# Redesigning a minibinder against a Bifidobacterium chitin-binding domain protein

A surface that mixes aromatic and aliphatic side chains with charged ones poses a chemical problem: a partner must cover the nonpolar patches without stranding the charges. The largely helical site here, on a chitin-binding type-3 domain-containing protein from Bifidobacterium, was such a surface. All structures and effects below came from computation, not experiment.

Target: MFTGFLKDGVVVLSDDGYPIVESAKPEVPPYCKATPSYRMVGGQIIQSWAITPELGRNEAFEHYLTSQILSLDDDRALRYVALFPVWDSNGTEYKTGDRCTYEMVMYRCLADHASQPDCNPKDKPDYWQKVVKA

Starting binder, 71 residues in three helices: GKTFFEKLYEFHKEKAEKLSGENREEHIKKINEVFEYFEKASKKGIVSDEVMDAFEELLDIGEIMEELEEQ

Structure prediction before any mutation:
Amino acid sequence: MFTGFLKDGVVVLSDDGYPIVESAKPEVPPYCKATPSYRMVGGQIIQSWAITPELGRNEAFEHYLTSQILSLDDDRALRYVALFPVWDSNGTEYKTGDRCTYEMVMYRCLADHASQPDCNPKDKPDYWQKVVKA
Amino acid sequence: GKTFFEKLYEFHKEKAEKLSGENREEHIKKINEVFEYFEKASKKGIVSDEVMDAFEELLDIGEIMEELEEQ
Repeated sequence: MFTGFLKDGVVVLSDDGYPIVESAKPEVPPYCKATPSYRMVGGQIIQSWAITPELGRNEAFEHYLTSQILSLDDDRALRYVALFPVWDSNGTEYKTGDRCTYEMVMYRCLADHASQPDCNPKDKPDYWQKVVKA
Repeated sequence: GKTFFEKLYEFHKEKAEKLSGENREEHIKKINEVFEYFEKASKKGIVSDEVMDAFEELLDIGEIMEELEEQ
């Protein structure tokens, strides 16, 4: 059992402190976070959980929609080629697995790299694989 | 510029407008209903089970429209 002190909602662990009563972390909806919240009740520090958006209210919702589309499996994602990020030639850092659109064709990044103006996905098969239906 | 919310709405609406007759009207209605839920969720800043269900319904609408377009 942990013990500590509570100051302005923040727990500082200490052997000299009050008992901390933990609670199970709840199931967290997409693009939210569960943050432990603490209050003093009867000589004990009671843990509860607050579910909040990962970002600001409107930004969290935009992030949710974006992430849902961008995480679709290839077969479903191909319907939404127009909504994926267009390949950017200006030194954008791409990571293995990233998908983007070039000339309305979807490509998957094969190796971490920064983009270059003369190295579009169609002409760079070492770095990009065309996404096709299974 | 346009938000992703707006792009997603326009994408589905443009596909629905290419359909004919009752299919066009039916799918525009379904798309608008989904995006009413999205607008309410956006104002609250919270993603709920209802928003997640509405998103899955939107994906189903997109699939059905693609099938109708191929006919």

Each mutant was built from the parent, meaning the best design up to that point, and compared with it. All replacements were in the binder.

## 1. V47I, D60W

Given V47I and D60W, the model expected improved binding, and this mutant became the parent. In a binder loop, Val47 had rested on target Tyr64, and the larger isoleucine also reached Phe61. Trp60 found no steady partner. The binder's N-terminal end gained contact with target Leu55 and Arg57, while its Ser42 lost a hydrogen bond to target Asn58. Added packing plausibly helped, though neither replacement was tested alone.

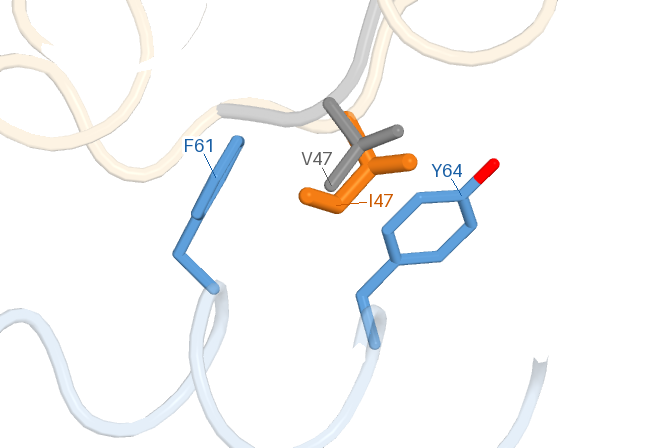
V47I beside target Phe61 and Tyr64, with the old binder overlaid on the new pose, the old side chain gray, the new one orange and target residues blue. Here and below, any dashes link polar atoms that lie close in one sampled model; only those that persist from model to model count as bonds in the text.

## 2. F55R, L59N, E63K

The mutant carrying F55R, L59N and E63K was classed as sharply reducing predicted affinity, with no reliable binding mode. On the binder's third helix, Phe55 had covered target Leu65, Gln68 and Ile69, and Leu59 had touched Leu72, Arg76 and Tyr80. Polar side chains probably suited that patch poorly, and Lys63 would have brought positive charge near target Arg79.

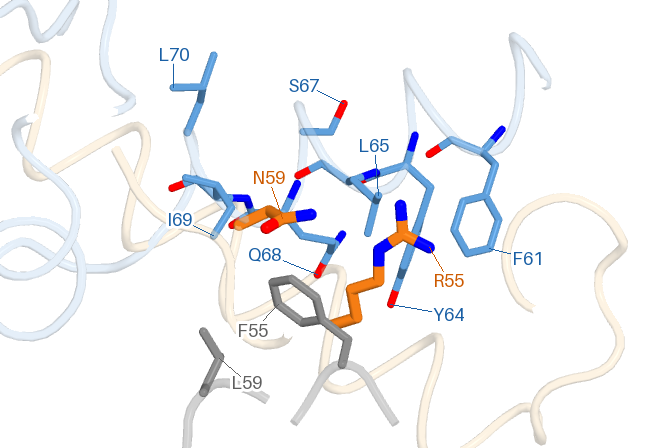
F55R and L59N on the parent's pose, with target residues including Leu65, Gln68 and Ile69.

## 3. K7R, K40E, E63D

Bearing K7R, K40E and E63D, the binder was predicted to bind more strongly and became the new parent. In its first helix, Lys7 had only grazed target Leu83; arginine lay against it and hydrogen-bonded to the backbone of target Ala82. Binder Glu63 had simply leaned on target Arg79, whereas the shorter aspartate formed salt bridges with Arg76 and Arg79. Binder position 40 stayed out of contact, so the new polar interactions were the likelier explanation.

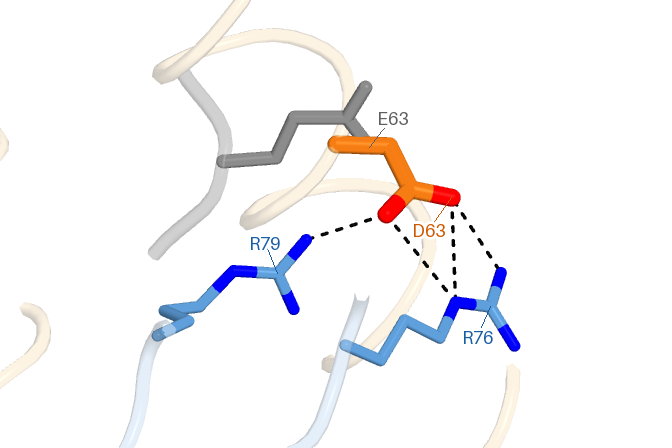
E63D with target Arg76 and Arg79.

## 4. F5L, W60D, G62M

F5L, W60D and G62M together had essentially no predicted effect, so the parent stayed. Binder Leu5 kept the backbone hydrogen bond to target Glu62 but lost the phenylalanine's contacts with Leu55 and Phe61. Binder Asp60 paired with target Arg76, and Met62 reached target Arg79 and Tyr80, but binder Arg7 lost its hydrogen bond. Gains and losses may have cancelled.

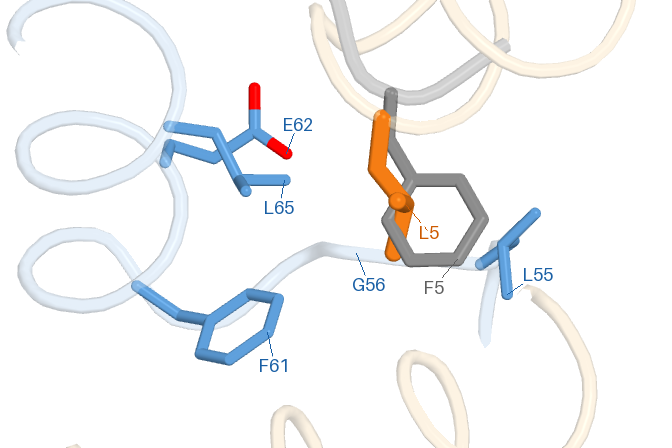
F5L with target Leu55, Gly56, Phe61, Glu62 and Leu65.

## 5. T3Y, F5I

With T3Y and F5I, the modelled binder held the target less firmly. Near the binder's N-terminus, Tyr3 traded target Gly56 and Arg57 for Pro53 and Asn58. Binder Ile5 kept target Phe61 and Leu65 but exchanged Leu55 and Gly56 for Tyr31, while binder Met52 left target Tyr64. A β-branched residue can sit awkwardly in a helix, but these exchanges offered no clear cause.

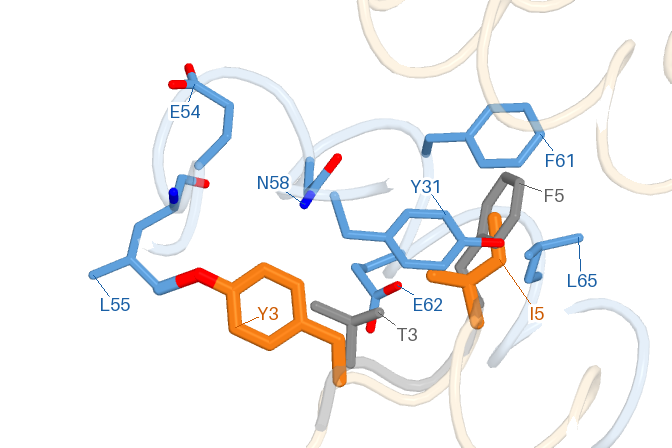
T3Y and F5I with target residues including Tyr31, Asn58, Phe61 and Leu65.

## 6. F11V, I64E

F11V with I64E likely left complex formation unaffected, and neither was kept. In the binder's first helix, Val11 retained target Tyr80 and swapped Arg79 for Leu83, while binder Lys15 picked up Arg79. Binder position 64 made no lasting contact either way. The ring at position 11 appeared dispensable, perhaps because neighbours compensated.

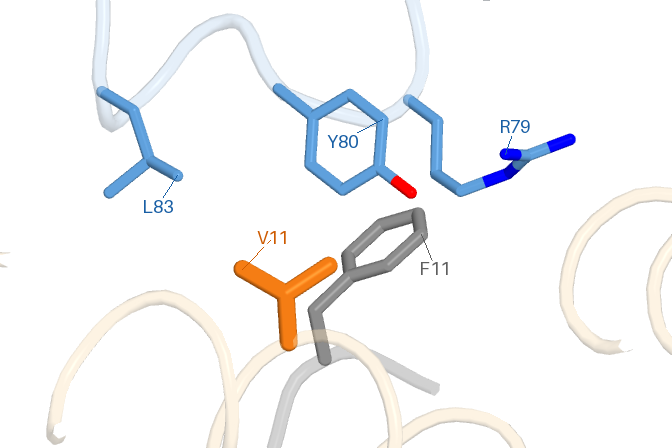
F11V with target Arg79, Tyr80 and Leu83.

## 7. T3V, L8M, F38R

Given T3V, L8M and F38R, the model expected greatly diminished binding and could not place the binder with confidence. Binder Thr3 had touched target Gly56, Arg57 and Glu62, and binder Leu8 had met Ile69 and Tyr80. Phe38, on the second helix, had covered target Phe61 and Leu65. Putting a charge against that nonpolar pair was the most suspect change, though it was not isolated.

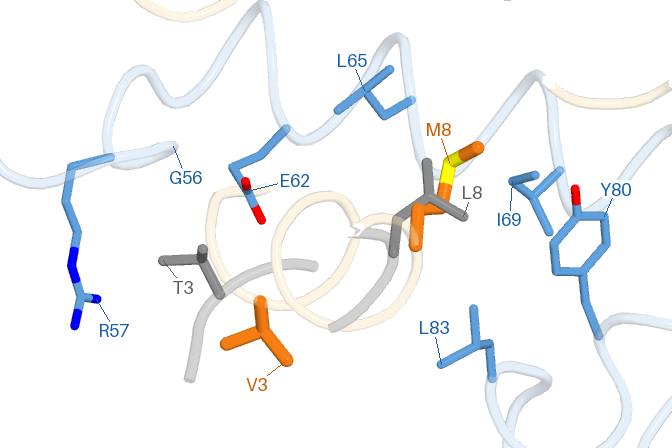
T3V and L8M on the parent's pose, with target residues including Glu62, Ile69 and Tyr80.

## 8. H12W, L59Y

The H12W, L59Y mutant fell into the strongly affinity-reducing class in the prediction, again without a credible pose. Binder His12 had both packed against and hydrogen-bonded to target Tyr80, while binder Leu59 sat against target Leu72 and Arg76. Larger rings may have crowded this region, and tryptophan might not have reproduced the histidine's hydrogen bond.

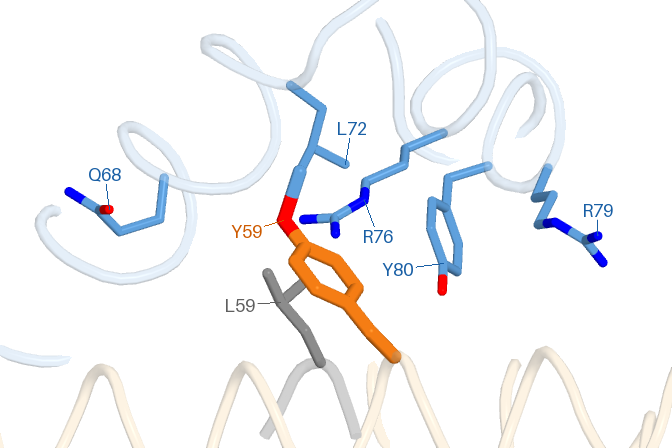
L59Y with target Gln68, Leu72, Arg76, Arg79 and Tyr80.

## 9. F4M, F38L, G62M

Bearing F4M, F38L and G62M, the binder had about the same predicted strength, and the parent was retained. The pose shifted. Binder Met4 kept target Glu62, Leu65 and Thr66 but lost Ile69 and Leu83, and binder Leu38 kept only target Phe61. Binder Glu66 also lost its salt bridges. Possibly in compensation, binder Leu8 gained target Leu65 and Leu83, and binder Met62 reached Arg79 and Tyr80.

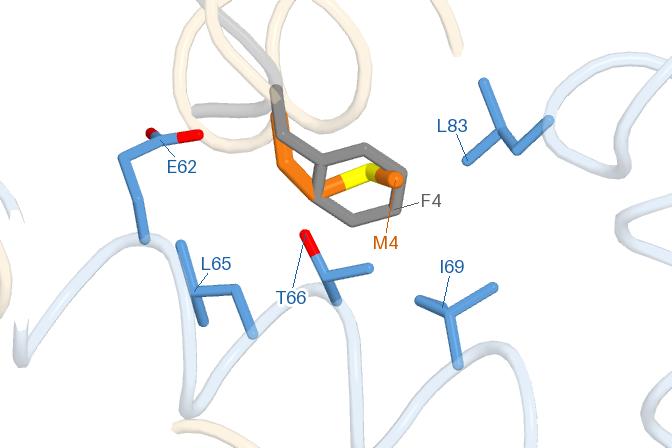
F4M, with the old binder overlaid on the new pose, near target Glu62, Leu65, Thr66, Ile69 and Leu83.

## 10. F4L, M52Y, D63I

F4L, M52Y and D63I were computed to be highly unfavorable. Binder Ile63 still touched target Arg76 and Arg79 but could not form the aspartate's salt bridges. Binder Tyr52 added contact with target Tyr31 and a backbone hydrogen bond with Tyr64. The pose moved, however, and binder positions 4, 8 and 55 all lost target Ile69. Uncovering that side chain and losing the charge pairing probably outweighed the additions.

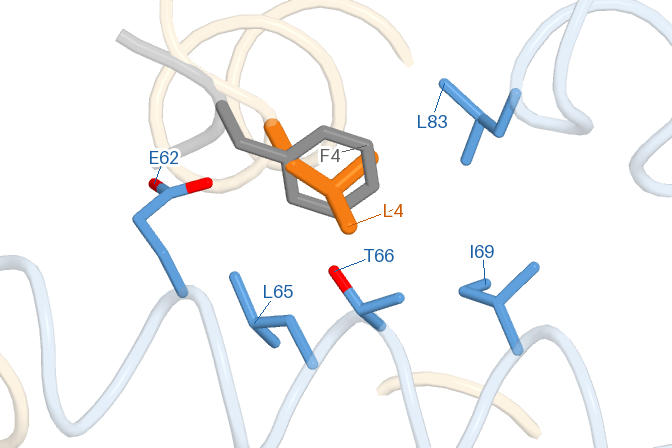
F4L, with the old binder overlaid on the new pose, near target Leu65, Thr66, Ile69 and Leu83.

## 11. I47A, F55S

With I47A and F55S, the binder was predicted to hold the target far less firmly, and no dependable pose emerged. Binder Ile47 had covered target Phe61 and Tyr64, and binder Phe55 had covered Leu65, Gln68 and Ile69. Shrinking both presumably left too little nonpolar surface to bury against this helix.

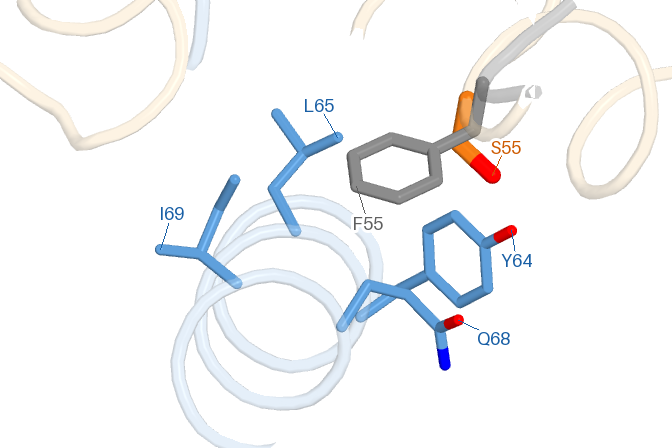
F55S on the parent's pose, with target Tyr64, Leu65, Gln68 and Ile69.

## 12. F38I, K43E

F38I with K43E likely disfavored complex formation. On the binder's second helix, Ile38 kept target Phe61 but lost Leu65, while Glu43 only brushed target Pro36. Leu38 had lost the same contact in mutant 9 without a net penalty, so that loss did not settle the cause. Isoleucine's branching or the charge reversal may have contributed.

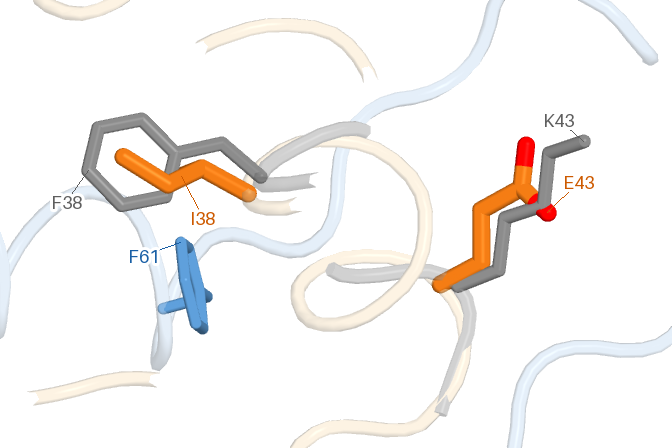
F38I and K43E, with the old binder overlaid on the new pose and target Phe61 drawn.

## 13. G1D, H12I, F55S

Given G1D, H12I and F55S, the model expected much weaker binding and found no convincing complex. Binder Gly1 had scarcely met target Arg57, but isoleucine could not supply His12's hydrogen bond to target Tyr80. Serine again removed the ring covering target Leu65 and Ile69. Every mutant lacking binder Phe55 lost its pose, which suggested an anchor, although other replacements always accompanied the change.

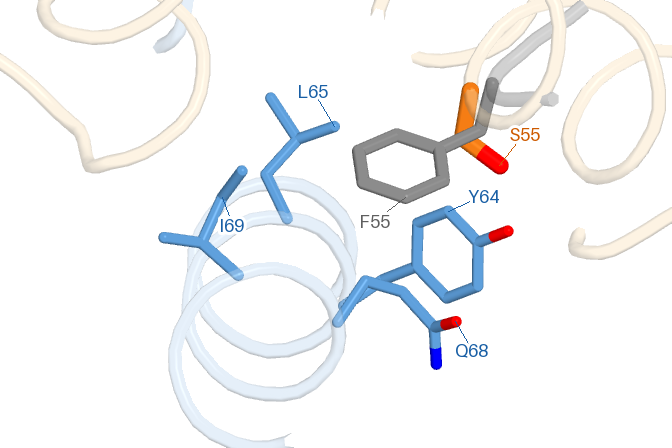
F55S on the parent's pose, beside target Tyr64, Leu65, Gln68 and Ile69.

## 14. F4M, F5L

The F4M, F5L mutant was classed as enhancing predicted affinity and took over as parent. At the start of the binder's first helix, both residues kept their backbone hydrogen bonds to target Glu62. Met4 gave up target Ile69 and Leu5 gave up Leu55 and Gly56, but binder Leu8 gained target Leu65 and Leu83. Slimmer side chains may have let the helix seat better. Each replacement had appeared before in a neutral mutant, so the benefit apparently depended on context.

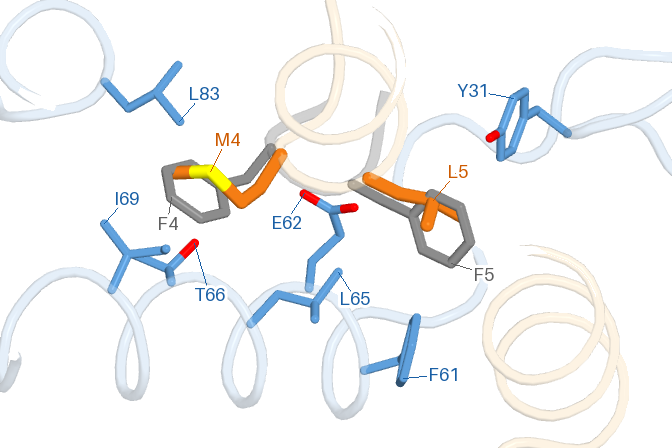
F4M and F5L with target residues including Phe61, Glu62, Leu65 and Leu83.

## 15. G62M, E66A

Bearing G62M and E66A, the binder bound with roughly unchanged predicted strength and was not carried forward. On its third helix, Ala66 forfeited salt bridges to target Arg79 and Lys133. Binder Met62 again reached target Arg79 and Tyr80, while binder Leu8 lost Tyr80. Either the salt bridges were worth little or the methionine offset their loss.

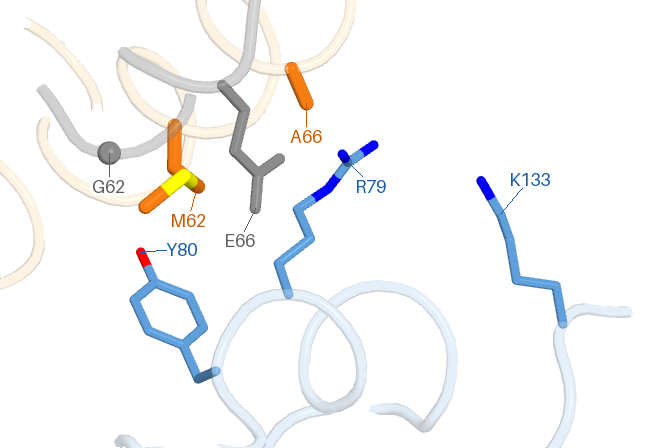
G62M and E66A with target Arg79, Tyr80 and Lys133.

## 16. A41M, E56R, L59F

A41M, E56R and L59F were together very unfavorable in the model. Binder Met41 touched only target Phe61, as alanine had, and binder Arg56 lost the glutamate's slight contact with target Arg76. Binder Phe59 reached target Ile69 but lost a backbone hydrogen bond with Arg79. Meanwhile, binder Leu5, Phe38 and Phe55 lost target Phe61, Leu65 and Ile69, respectively. The extra bulk may have disturbed the existing packing.

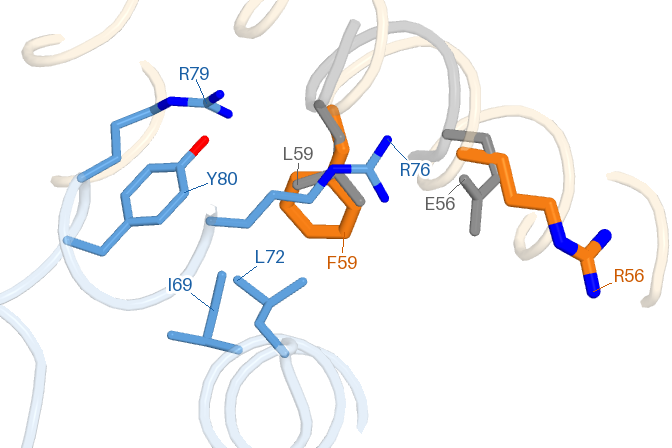
E56R and L59F with target Ile69, Leu72, Arg76, Arg79 and Tyr80.

## What the predictions favored

Mutant 14 was the best design overall, carrying F4M, F5L, K7R, K40E, V47I, D60W and E63D. Its interface was confidently modelled, and its predicted binding was far better than that of the starting binder.

Final binder: GKTMLERLYEFHKEKAEKLSGENREEHIKKINEVFEYFEEASKKGIISDEVMDAFEELLWIGDIMEELEEQ

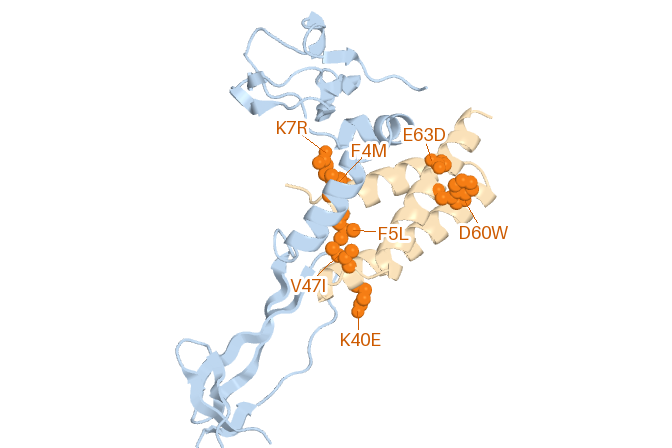
The final complex, with the target pale blue, the binder pale orange and side chains differing from the start as orange spheres.

The predictions favored close nonpolar cover of target Phe61, Tyr64, Leu65, Ile69 and Leu83. The binder supplied it with aromatic Phe38 and Phe55, together with Met4, Leu5, Leu8 and Ile47. Around target Tyr80, the favored binder residues were moderately sized Leu59 and hydrogen-bonding His12, while position 11 tolerated a smaller hydrophobe.

At the polar margins, the preferred design placed acidic Asp63 against target Arg76 and Arg79, Arg7 against the backbone of target Ala82, and the backbone of its first helix against target Glu62. Binder Glu66 appeared more negotiable.

As far as combined replacements could show, the changes to avoid in the binder were charged or small polar residues at 55, arginine at 38, larger rings at 12 and 59, and loss of the acid at 63.